The target is a ParB/Sulfiredoxin domain-containing protein from Clostridium sp.

Target sequence: MYKIHIINFYEENMELIKAFTPNNIFHITIKDIQPSQFFVDIDKVKAIESFIKSEEDIIIPLTKINDSFVSLDGHTRLYYAVGKGYSKVKGYLTESGDYLEGFVKEARKRKIYSPYDLKLISHEEYKVKWDKFCDDFFSERE

Starting minibinder sequence: MSPDVIVAMIRILDVGREYGLTPAQIDEAADHAFDRLAAKYGLKDLEEFTGAQLSNLVRRVGRLAERRR

Predicted complex (target, then binder):
């Protein structure tokens, strides 16, 4: 089988997925998370508002580098959490890819040291700026 | 199925939904990303991917999801 079928996978493995997730989740202080991105699309923030009822709904994939936590994804959720005045979110540890060092280096170069530093921008700007960064970053490595 | 693959699938679903993709669009992006990376790594099955390679897969799905908007 050469193709991934996420819908079939999810339906066929739902009990395993449910059993796995609770054992790996912990609470973490938002200020202690180093982002691996820098921009947040305002339209994505609006879209996730319907899914987030409380801070318990925010679950971030993290990796640990020298006792520091780095967010792999969920930067829109982190930005939203900051805006709501939440102090903590949930997270889980997972392994990073080879792109992460470069992403974190760029985030820190842009003075993004915690989710409080993430930059909210328009959808049009996000598409241009974030897409351009990713294209430049991956075209040099692909 | 290994725990690493399960986590990667959860991450793919989360990324796709954040971009407002339908389940079918998420599957399409994931299949495309898998084909690209499997060829790059010389692998045939998702279970053969290392944890790092799976995280690369999730990142690639995010790129494809962003471009669809």
């Amino acid at each position: 089988m050469y193709k991934i079928h996420i819908i079939n996978f999810y339906e066929e493995n739902m009990e395993l997925i449910k059993a796995f997730t609770p054992n790996n989740i912990f609470h973490i202080t938002i200020k202690d998370i180093q982002p691996s991105q820098f921009f947040v699309d305002i339209d994505k923030v609006k879209a996730i508002e319907s899914f987030i009822k409380s801070e318990e709904d925010i679950i971030i994939p993290l990796t640990k580098i020298n006792d520091s936590f780095v967010s792999l994804d969920g930067h829109t959720r982190l930005y939203y959490a900051v805006g709501k005045g939440y102090s903590k979110v949930k997270g889980y540890l997972t392994e990073s890819g080879d792109y992460l060092e470069g992403f974190v280096k760029e985030a820190r170069k842009r003075k993004i040291y915690s989710p409080y530093d993430l930059k909210l921008i328009s959808h049009e700007e996000y598409k241009v700026k974030w897409d351009k960064f990713c294209d430049d970053f991956f075209s040099e490595r692909e | 199925m290994s725990p690493d693959v399960i986590v990667a699938m959860i991450r793919i679903l989360d990324v796709g939904r954040e971009y407002g993709l339908t389940p079918a669009q998420i599957d399409e992006a994931a299949d495309h990303a898998f084909d690209r990376l499997a060829a790059k790594y010389g692998l045939k099955d998702l279970e053969e991917f290392t944890g790092a390679q799976l995280s690369n897969l999730v990142r690639r799905v995010g790129r494809l999801a962003e471009r669809r908007r």

All structures and changes in binding described here are predictions, not measurements.

Round 1 makes three mutations in the binder: Arg11Leu, Asp35Met and Arg59Phe. Arg11, in helix 1, packs against the target's Pro61 and Leu72 and forms a salt bridge with Asp73. Asp35, in helix 2, only grazes the target, and Arg59, in helix 3, lies against its Tyr99, Phe103 and Phe138. Predicted binding is greatly reduced, so the starting sequence remains the working design. Phe59 keeps the aromatic neighbours and Met35 reaches the target's Met1, but Leu11 retains only Pro61. The lost salt bridge is a plausible cause, though the mutations cannot be judged separately.

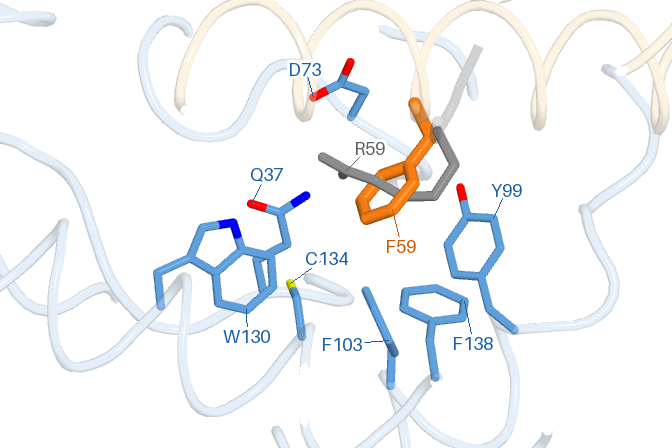
Arg59Phe beside the target's Tyr99, Phe103 and Phe138, with the old side chain gray, the new one orange and target residues blue. Only one of the repeated predictions is pictured each time, with dashes for its possible hydrogen bonds; the text goes by what most predictions agree on, which may be fewer bonds.

Round 2 tests Glu66Phe in helix 3, where the glutamate rests on the target's Tyr126 and Trp130. The variant ranks worse and is dropped. Phe66 keeps Tyr126 but trades Trp130 for Lys127 and Asp131. A nonpolar ring probably suits these charged neighbours poorly.

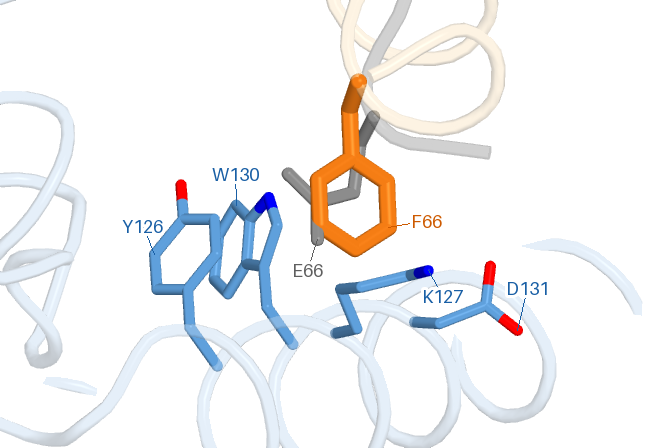
Glu66Phe with the target's Tyr126, Lys127, Trp130 and Asp131.

Round 3 changes only the arginine lying against the target's Tyr99, Phe103 and Phe138, with Arg59Leu. This is predicted to boost binding, and the variant becomes the working design. Leucine touches the same rings. The likely advantage is that it covers a hydrophobic patch without bringing in a charge that has no salt-bridge partner.

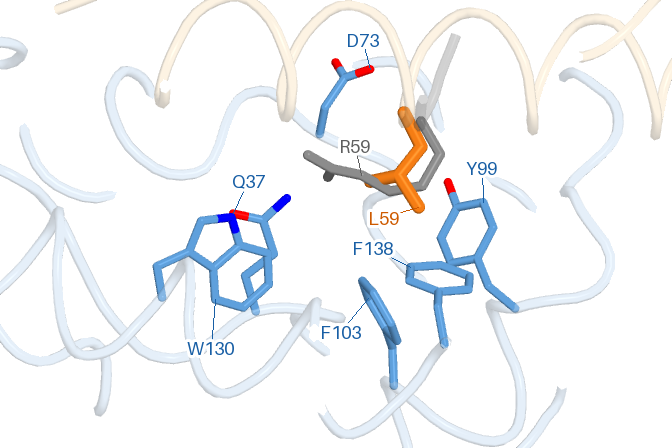
Arg59Leu among the target's Tyr99, Phe103, Trp130 and Phe138.

Round 4 combines Leu13Lys, Asp31Asn and Leu59Phe. In the working design, Leu13 of helix 1 touches the target's Tyr10, Asp31 of helix 2 hydrogen-bonds to its His5, and Leu59 sits on the aromatic patch. Predicted binding is improved, and all three mutations are carried forward. Lys13 contacts the target's Ile6 as well as Tyr10, presumably through its long carbon chain. Asn31 lies against the target's Lys3 and Ile4 and hydrogen-bonds to the Ile4 backbone, as the starting aspartate does. Phe59 may fill the patch more fully than leucine, but the credit belongs to the set. Its presence here suggests that the loss in round 1 comes from the accompanying mutations.

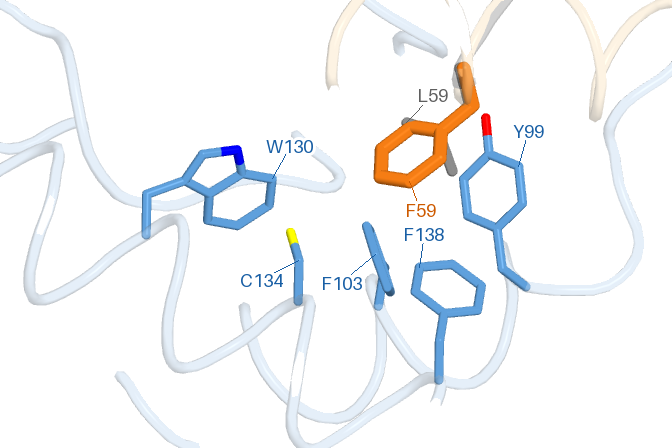
Leu59Phe with the target's Tyr99, Phe103, Trp130, Cys134 and Phe138.

Round 5 introduces Asp14Glu, Asn56Thr and Arg63Ile. Asp14, in helix 1, pairs with the target's Arg77. In helix 3, Asn56 hydrogen-bonds to the backbone of the target's Asp98, while Arg63 forms salt bridges with Asp131 and Asp135 and touches Cys134. The combination is predicted to diminish binding and is set aside. Glu14 preserves its salt bridge, but Thr56 and Ile63 hardly reach the target. Their lost polar interactions are the likelier explanation.

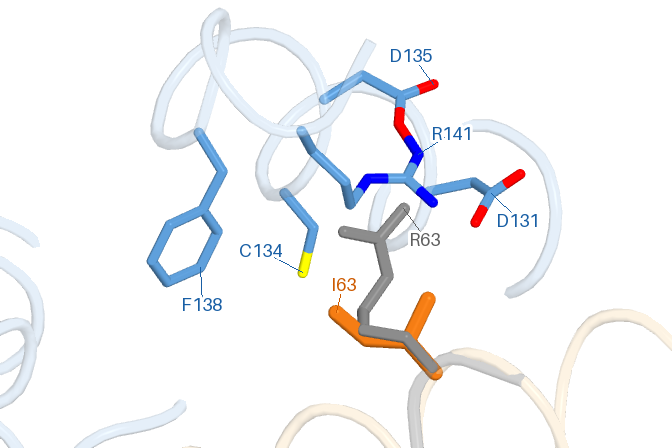
Arg63Ile near the target's Asp131, Cys134, Asp135 and Phe138.

Round 6 makes Met9Leu in helix 1, where methionine nestles against the target's Ile4, Ile6 and Phe9. Predicted binding is essentially unchanged, and Met9 stays. Leucine loses Ile4 but keeps Ile6 and Phe9, so either hydrophobic side chain seems adequate.

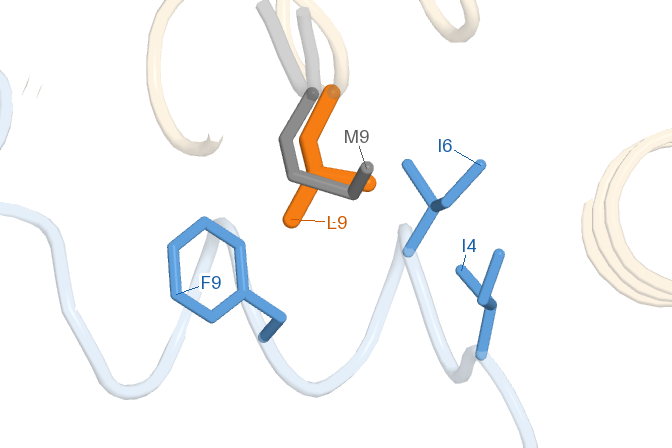
Met9Leu against the target's Ile4, Ile6 and Phe9.

Round 7 brings together Ile10Leu, Pro23Leu and Phe59Tyr. Ile10, in helix 1, contacts the target's Phe20, Pro23 in helix 2 contacts its Ile7, and Phe59 occupies the aromatic patch. The variant ranks far worse and is discarded. Leu10 adds the target's Ile17 and Tyr59 adds Cys134, while Leu23 has no lasting contact. These shifts do not readily explain so large a drop. Burying the tyrosine hydroxyl could be costly, as could losing a proline near the start of a helix, but neither is tested alone.

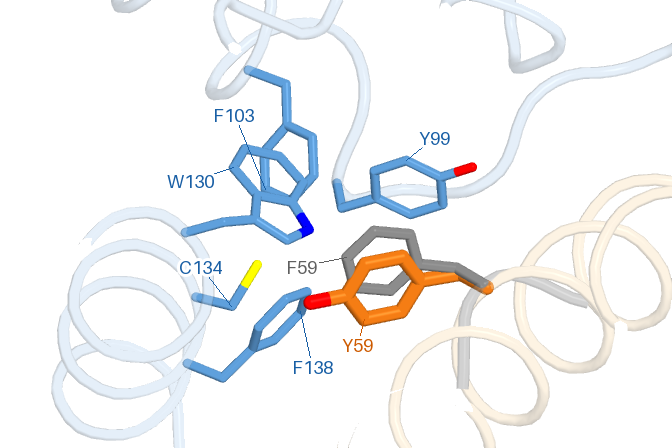
Phe59Tyr with the target's Tyr99, Phe103, Cys134 and Phe138.

Round 8 tries Ala30Arg, Val58Met and Arg63Trp. Ala30, in helix 2, sits against the target's Ile4, Val58 in helix 3 brushes its Asp73, and Arg63 pairs with Asp131 and Asp135. Predicted binding is sharply reduced, and none of these mutations is kept. Arg30 loses Ile4, and Met58 finds no stable partner. Trp63 hydrogen-bonds to the target's Asp131 and lies against Cys134, Asp135 and Phe138, but cannot form salt bridges. As in round 5, the result is consistent with a need for positive charge at 63, although a bulky arginine in place of Ala30 may also contribute.

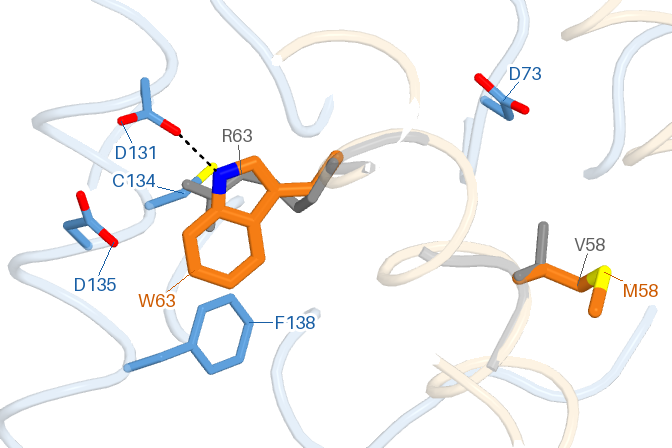
Arg63Trp and Val58Met with the target's Asp73, Asp131, Cys134, Asp135 and Phe138.

Round 9 tests Pro3Glu in helix 1, where the proline has no consistent contact in the working design. The variant ranks about level, and Pro3 is retained. Glu3 reaches the target's Phe20, but a contact at this edge of the interface appears to add little.

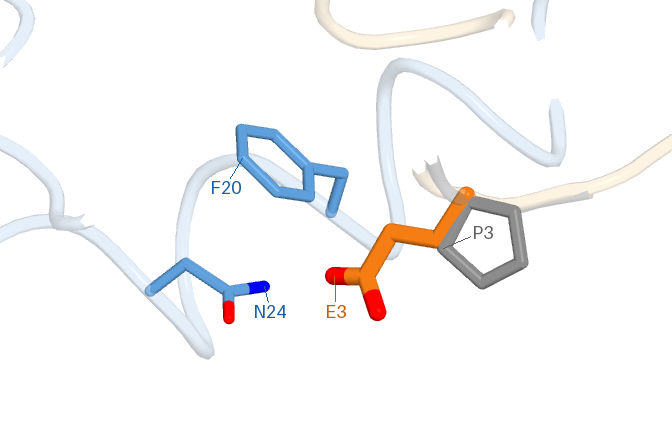
Pro3Glu near the target's Phe20 and Asn24.

Round 10 makes Ala52Ser in helix 3, where alanine skims the target's loop at Glu95, Ser96 and Gly97. Predicted binding is about the same, so the working design keeps alanine. Serine touches the target's Glu95 and hydrogen-bonds to the Ser96 backbone. That bond may simply replace one to water, leaving little net gain.

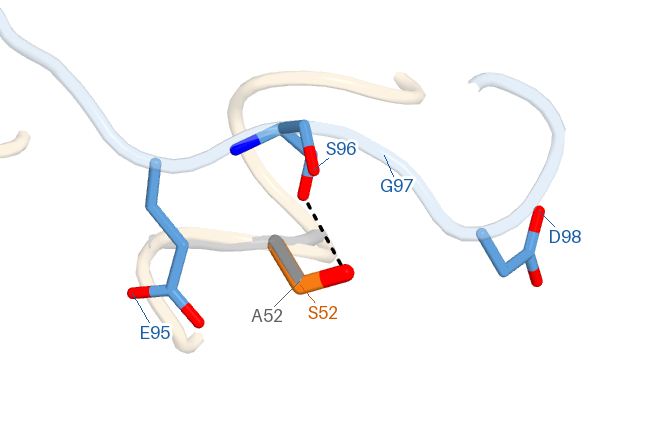
Ala52Ser beside the target's loop from Glu95 to Asp98.

Round 11 applies Ile10Pro to the helix 1 residue that rests on the target's Phe20. The mutation is predicted to diminish binding severely and is rejected. Pro10 loses Phe20 and touches the target's Tyr10 instead. Proline lacks the backbone NH needed for helical hydrogen bonding, so it probably distorts a helix that supplies much of the interface.

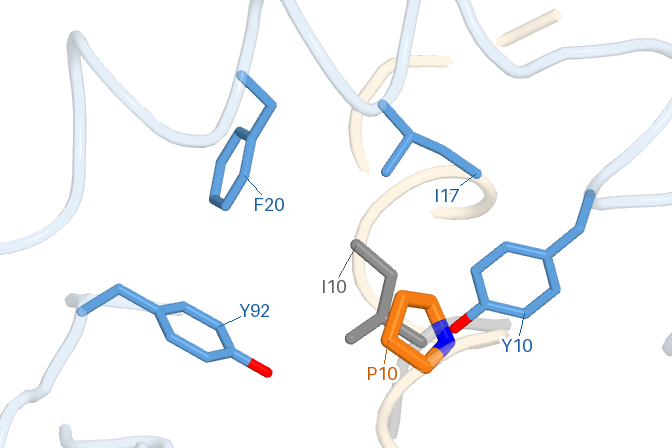
Ile10Pro with the target's Tyr10, Ile17, Phe20 and Tyr92.

Round 12 combines Arg11Gly, Ile12Leu and Leu46Glu. Arg11 engages the target's Pro61, Leu72 and Asp73, Ile12 only grazes its Ile6, and Leu46, in a binder loop, covers its Ile4. The variant ranks worse and is not adopted. The binder shifts on the target: Gly11 loses the arginine's contacts, Leu12 meets the target's Tyr10, and Glu46 leaves Ile4. Losing the Asp73 salt bridge again accompanies a setback, but the lost hydrophobic contact and glycine's weak preference for helices could also matter.

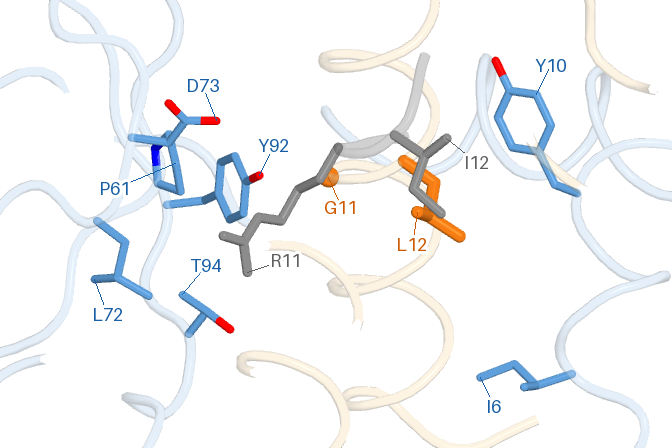
Arg11Gly and Ile12Leu with the target's Ile6, Tyr10, Pro61, Leu72, Asp73 and Tyr92.

Round 13 introduces Phe34Trp, Ser55Met and Phe59Leu. Phe34, in helix 2, lies against the target's Tyr2 and Ile4. Ser55, in helix 3, hydrogen-bonds to the backbone of its Glu95 and Gly97, and Phe59 covers the aromatic patch. This variant ranks far worse, leaving the working design in place. Its placement on the target is too uncertain for new contacts to be assigned. Because leucine at 59 is accommodated in round 3, suspicion falls on the larger side chains at 34 and 55, which may not fit.

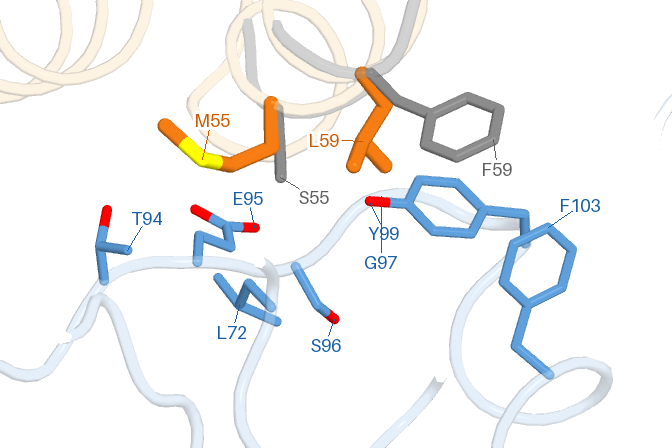
Ser55Met and Phe59Leu, with the variant overlaid on the earlier design's pose, near the target's Glu95, Ser96, Gly97, Tyr99 and Phe103.

Round 14 makes Met1Phe, Ala52Ile and Arg67Lys. The binder's Met1 touches the target's Phe9, Ala52 skims the Glu95 loop, and Arg67 in helix 3 forms salt bridges with the target's Asp131 and Asp135. Predicted binding is reduced, and the set is dropped. Phe1 keeps Phe9, Ile52 now meets the target's Asp98, Arg141 and Glu142, and Lys67 has no persistent partner. Lysine may be less able than arginine to span the aspartates, or the bulkier Ile52 may displace the helix.

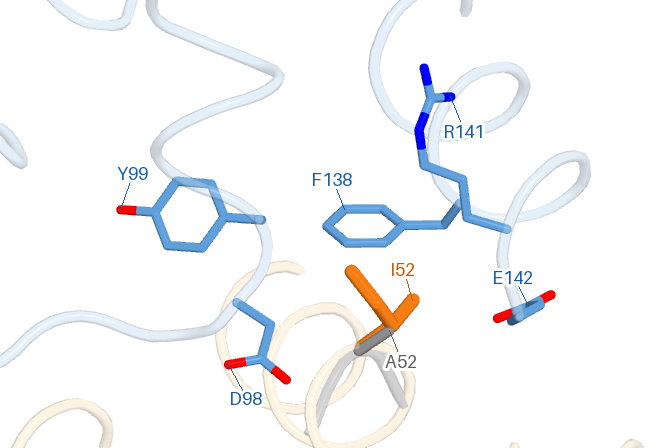
Ala52Ile, with the old binder overlaid on the new pose, near the target's Asp98, Arg141 and Glu142.

Round 15 tests Ser55Asn alone, replacing the serine that touches the target's Ser96 and hydrogen-bonds to the backbone on either side of it. The mutation is predicted to diminish binding, so serine stays. Asn55 keeps Ser96 and hydrogen-bonds to the target's Tyr99, but the bonds to the Glu95 and Gly97 backbone disappear, as does the one from the binder's Asn56 to Asp98. Together with round 13, this suggests that a small hydroxyl side chain fits this loop particularly well.

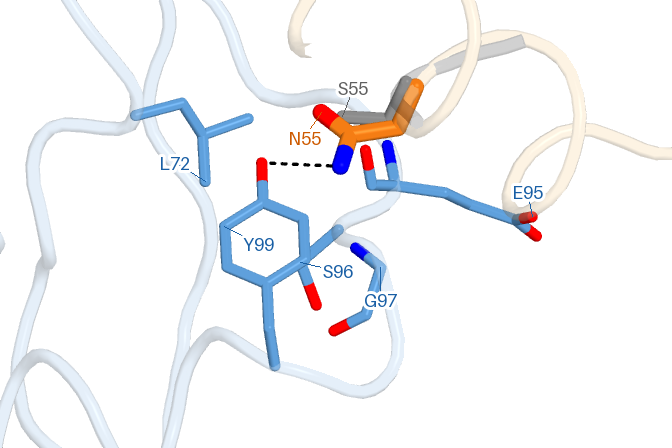
Ser55Asn with the target's Glu95, Ser96, Gly97 and Tyr99.

Round 16 makes Lys40Arg in helix 2, where lysine forms a salt bridge with the target's terminal Glu142. Predicted binding is effectively unchanged, and Lys40 is kept. Arg40 makes no steady contact, which suggests that this peripheral salt bridge contributes little.

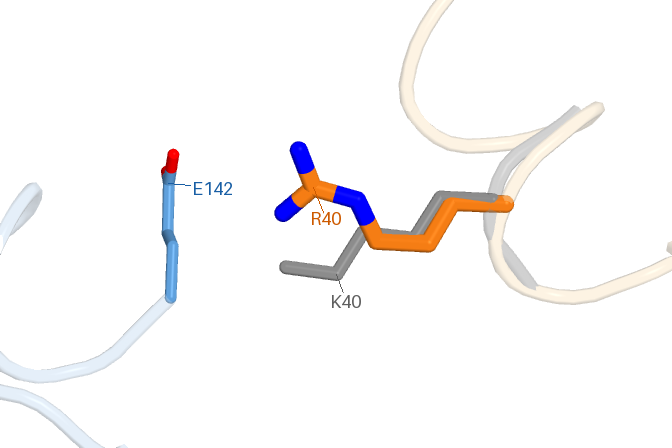
Lys40Arg near the target's Glu142.

The best design overall is the one from round 4, carrying Leu13Lys, Asp31Asn and Arg59Phe relative to the start. It ranks far better than the starting binder, and its interface is predicted with confidence.

Final sequence: MSPDVIVAMIRIKDVGREYGLTPAQIDEAANHAFDRLAAKYGLKDLEEFTGAQLSNLVFRVGRLAERRR

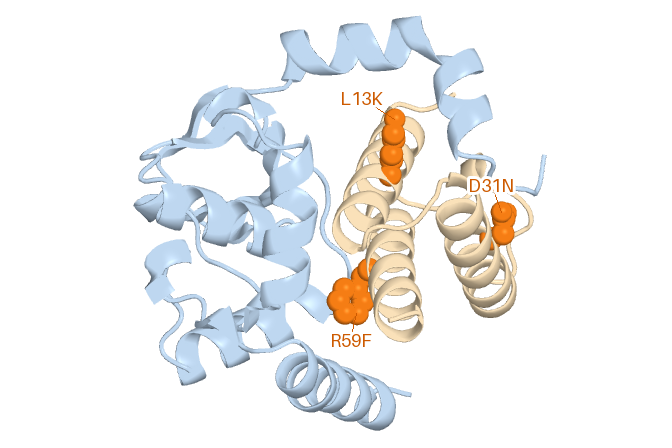
The whole final complex, with the target pale blue, the binder pale orange and the side chains that differ from the start as orange spheres.

For this target, the predictions favor an uncharged, hydrophobic side chain at binder position 59, leucine or phenylalanine, against the target's Tyr99, Phe103 and Phe138. Nearby, they favor a small serine at 55 to hydrogen-bond with the backbone of the target's Glu95 loop. These preferences have support from single mutations. With less certainty, since the evidence comes from combined mutations, they favor keeping Asn56, Arg11 opposite the target's Asp73, and Arg63 and Arg67 opposite its Asp131 and Asp135.

The best model also relies on an intact helix 1, with Ile10 on the target's Phe20 and methionine at 9, for which leucine can substitute, on its Ile6 and Phe9. The binder's Ala30, Phe34 and Leu46 cover the target's Ile4, while Lys13 and Asn31 are favored only as part of a set. Positions 3 and 40 tolerate the substitutions tried, and 52 accepts serine. The predictions argue against proline at 10, phenylalanine at 66, larger side chains at 55, and giving up the arginines that pair with the target's aspartates.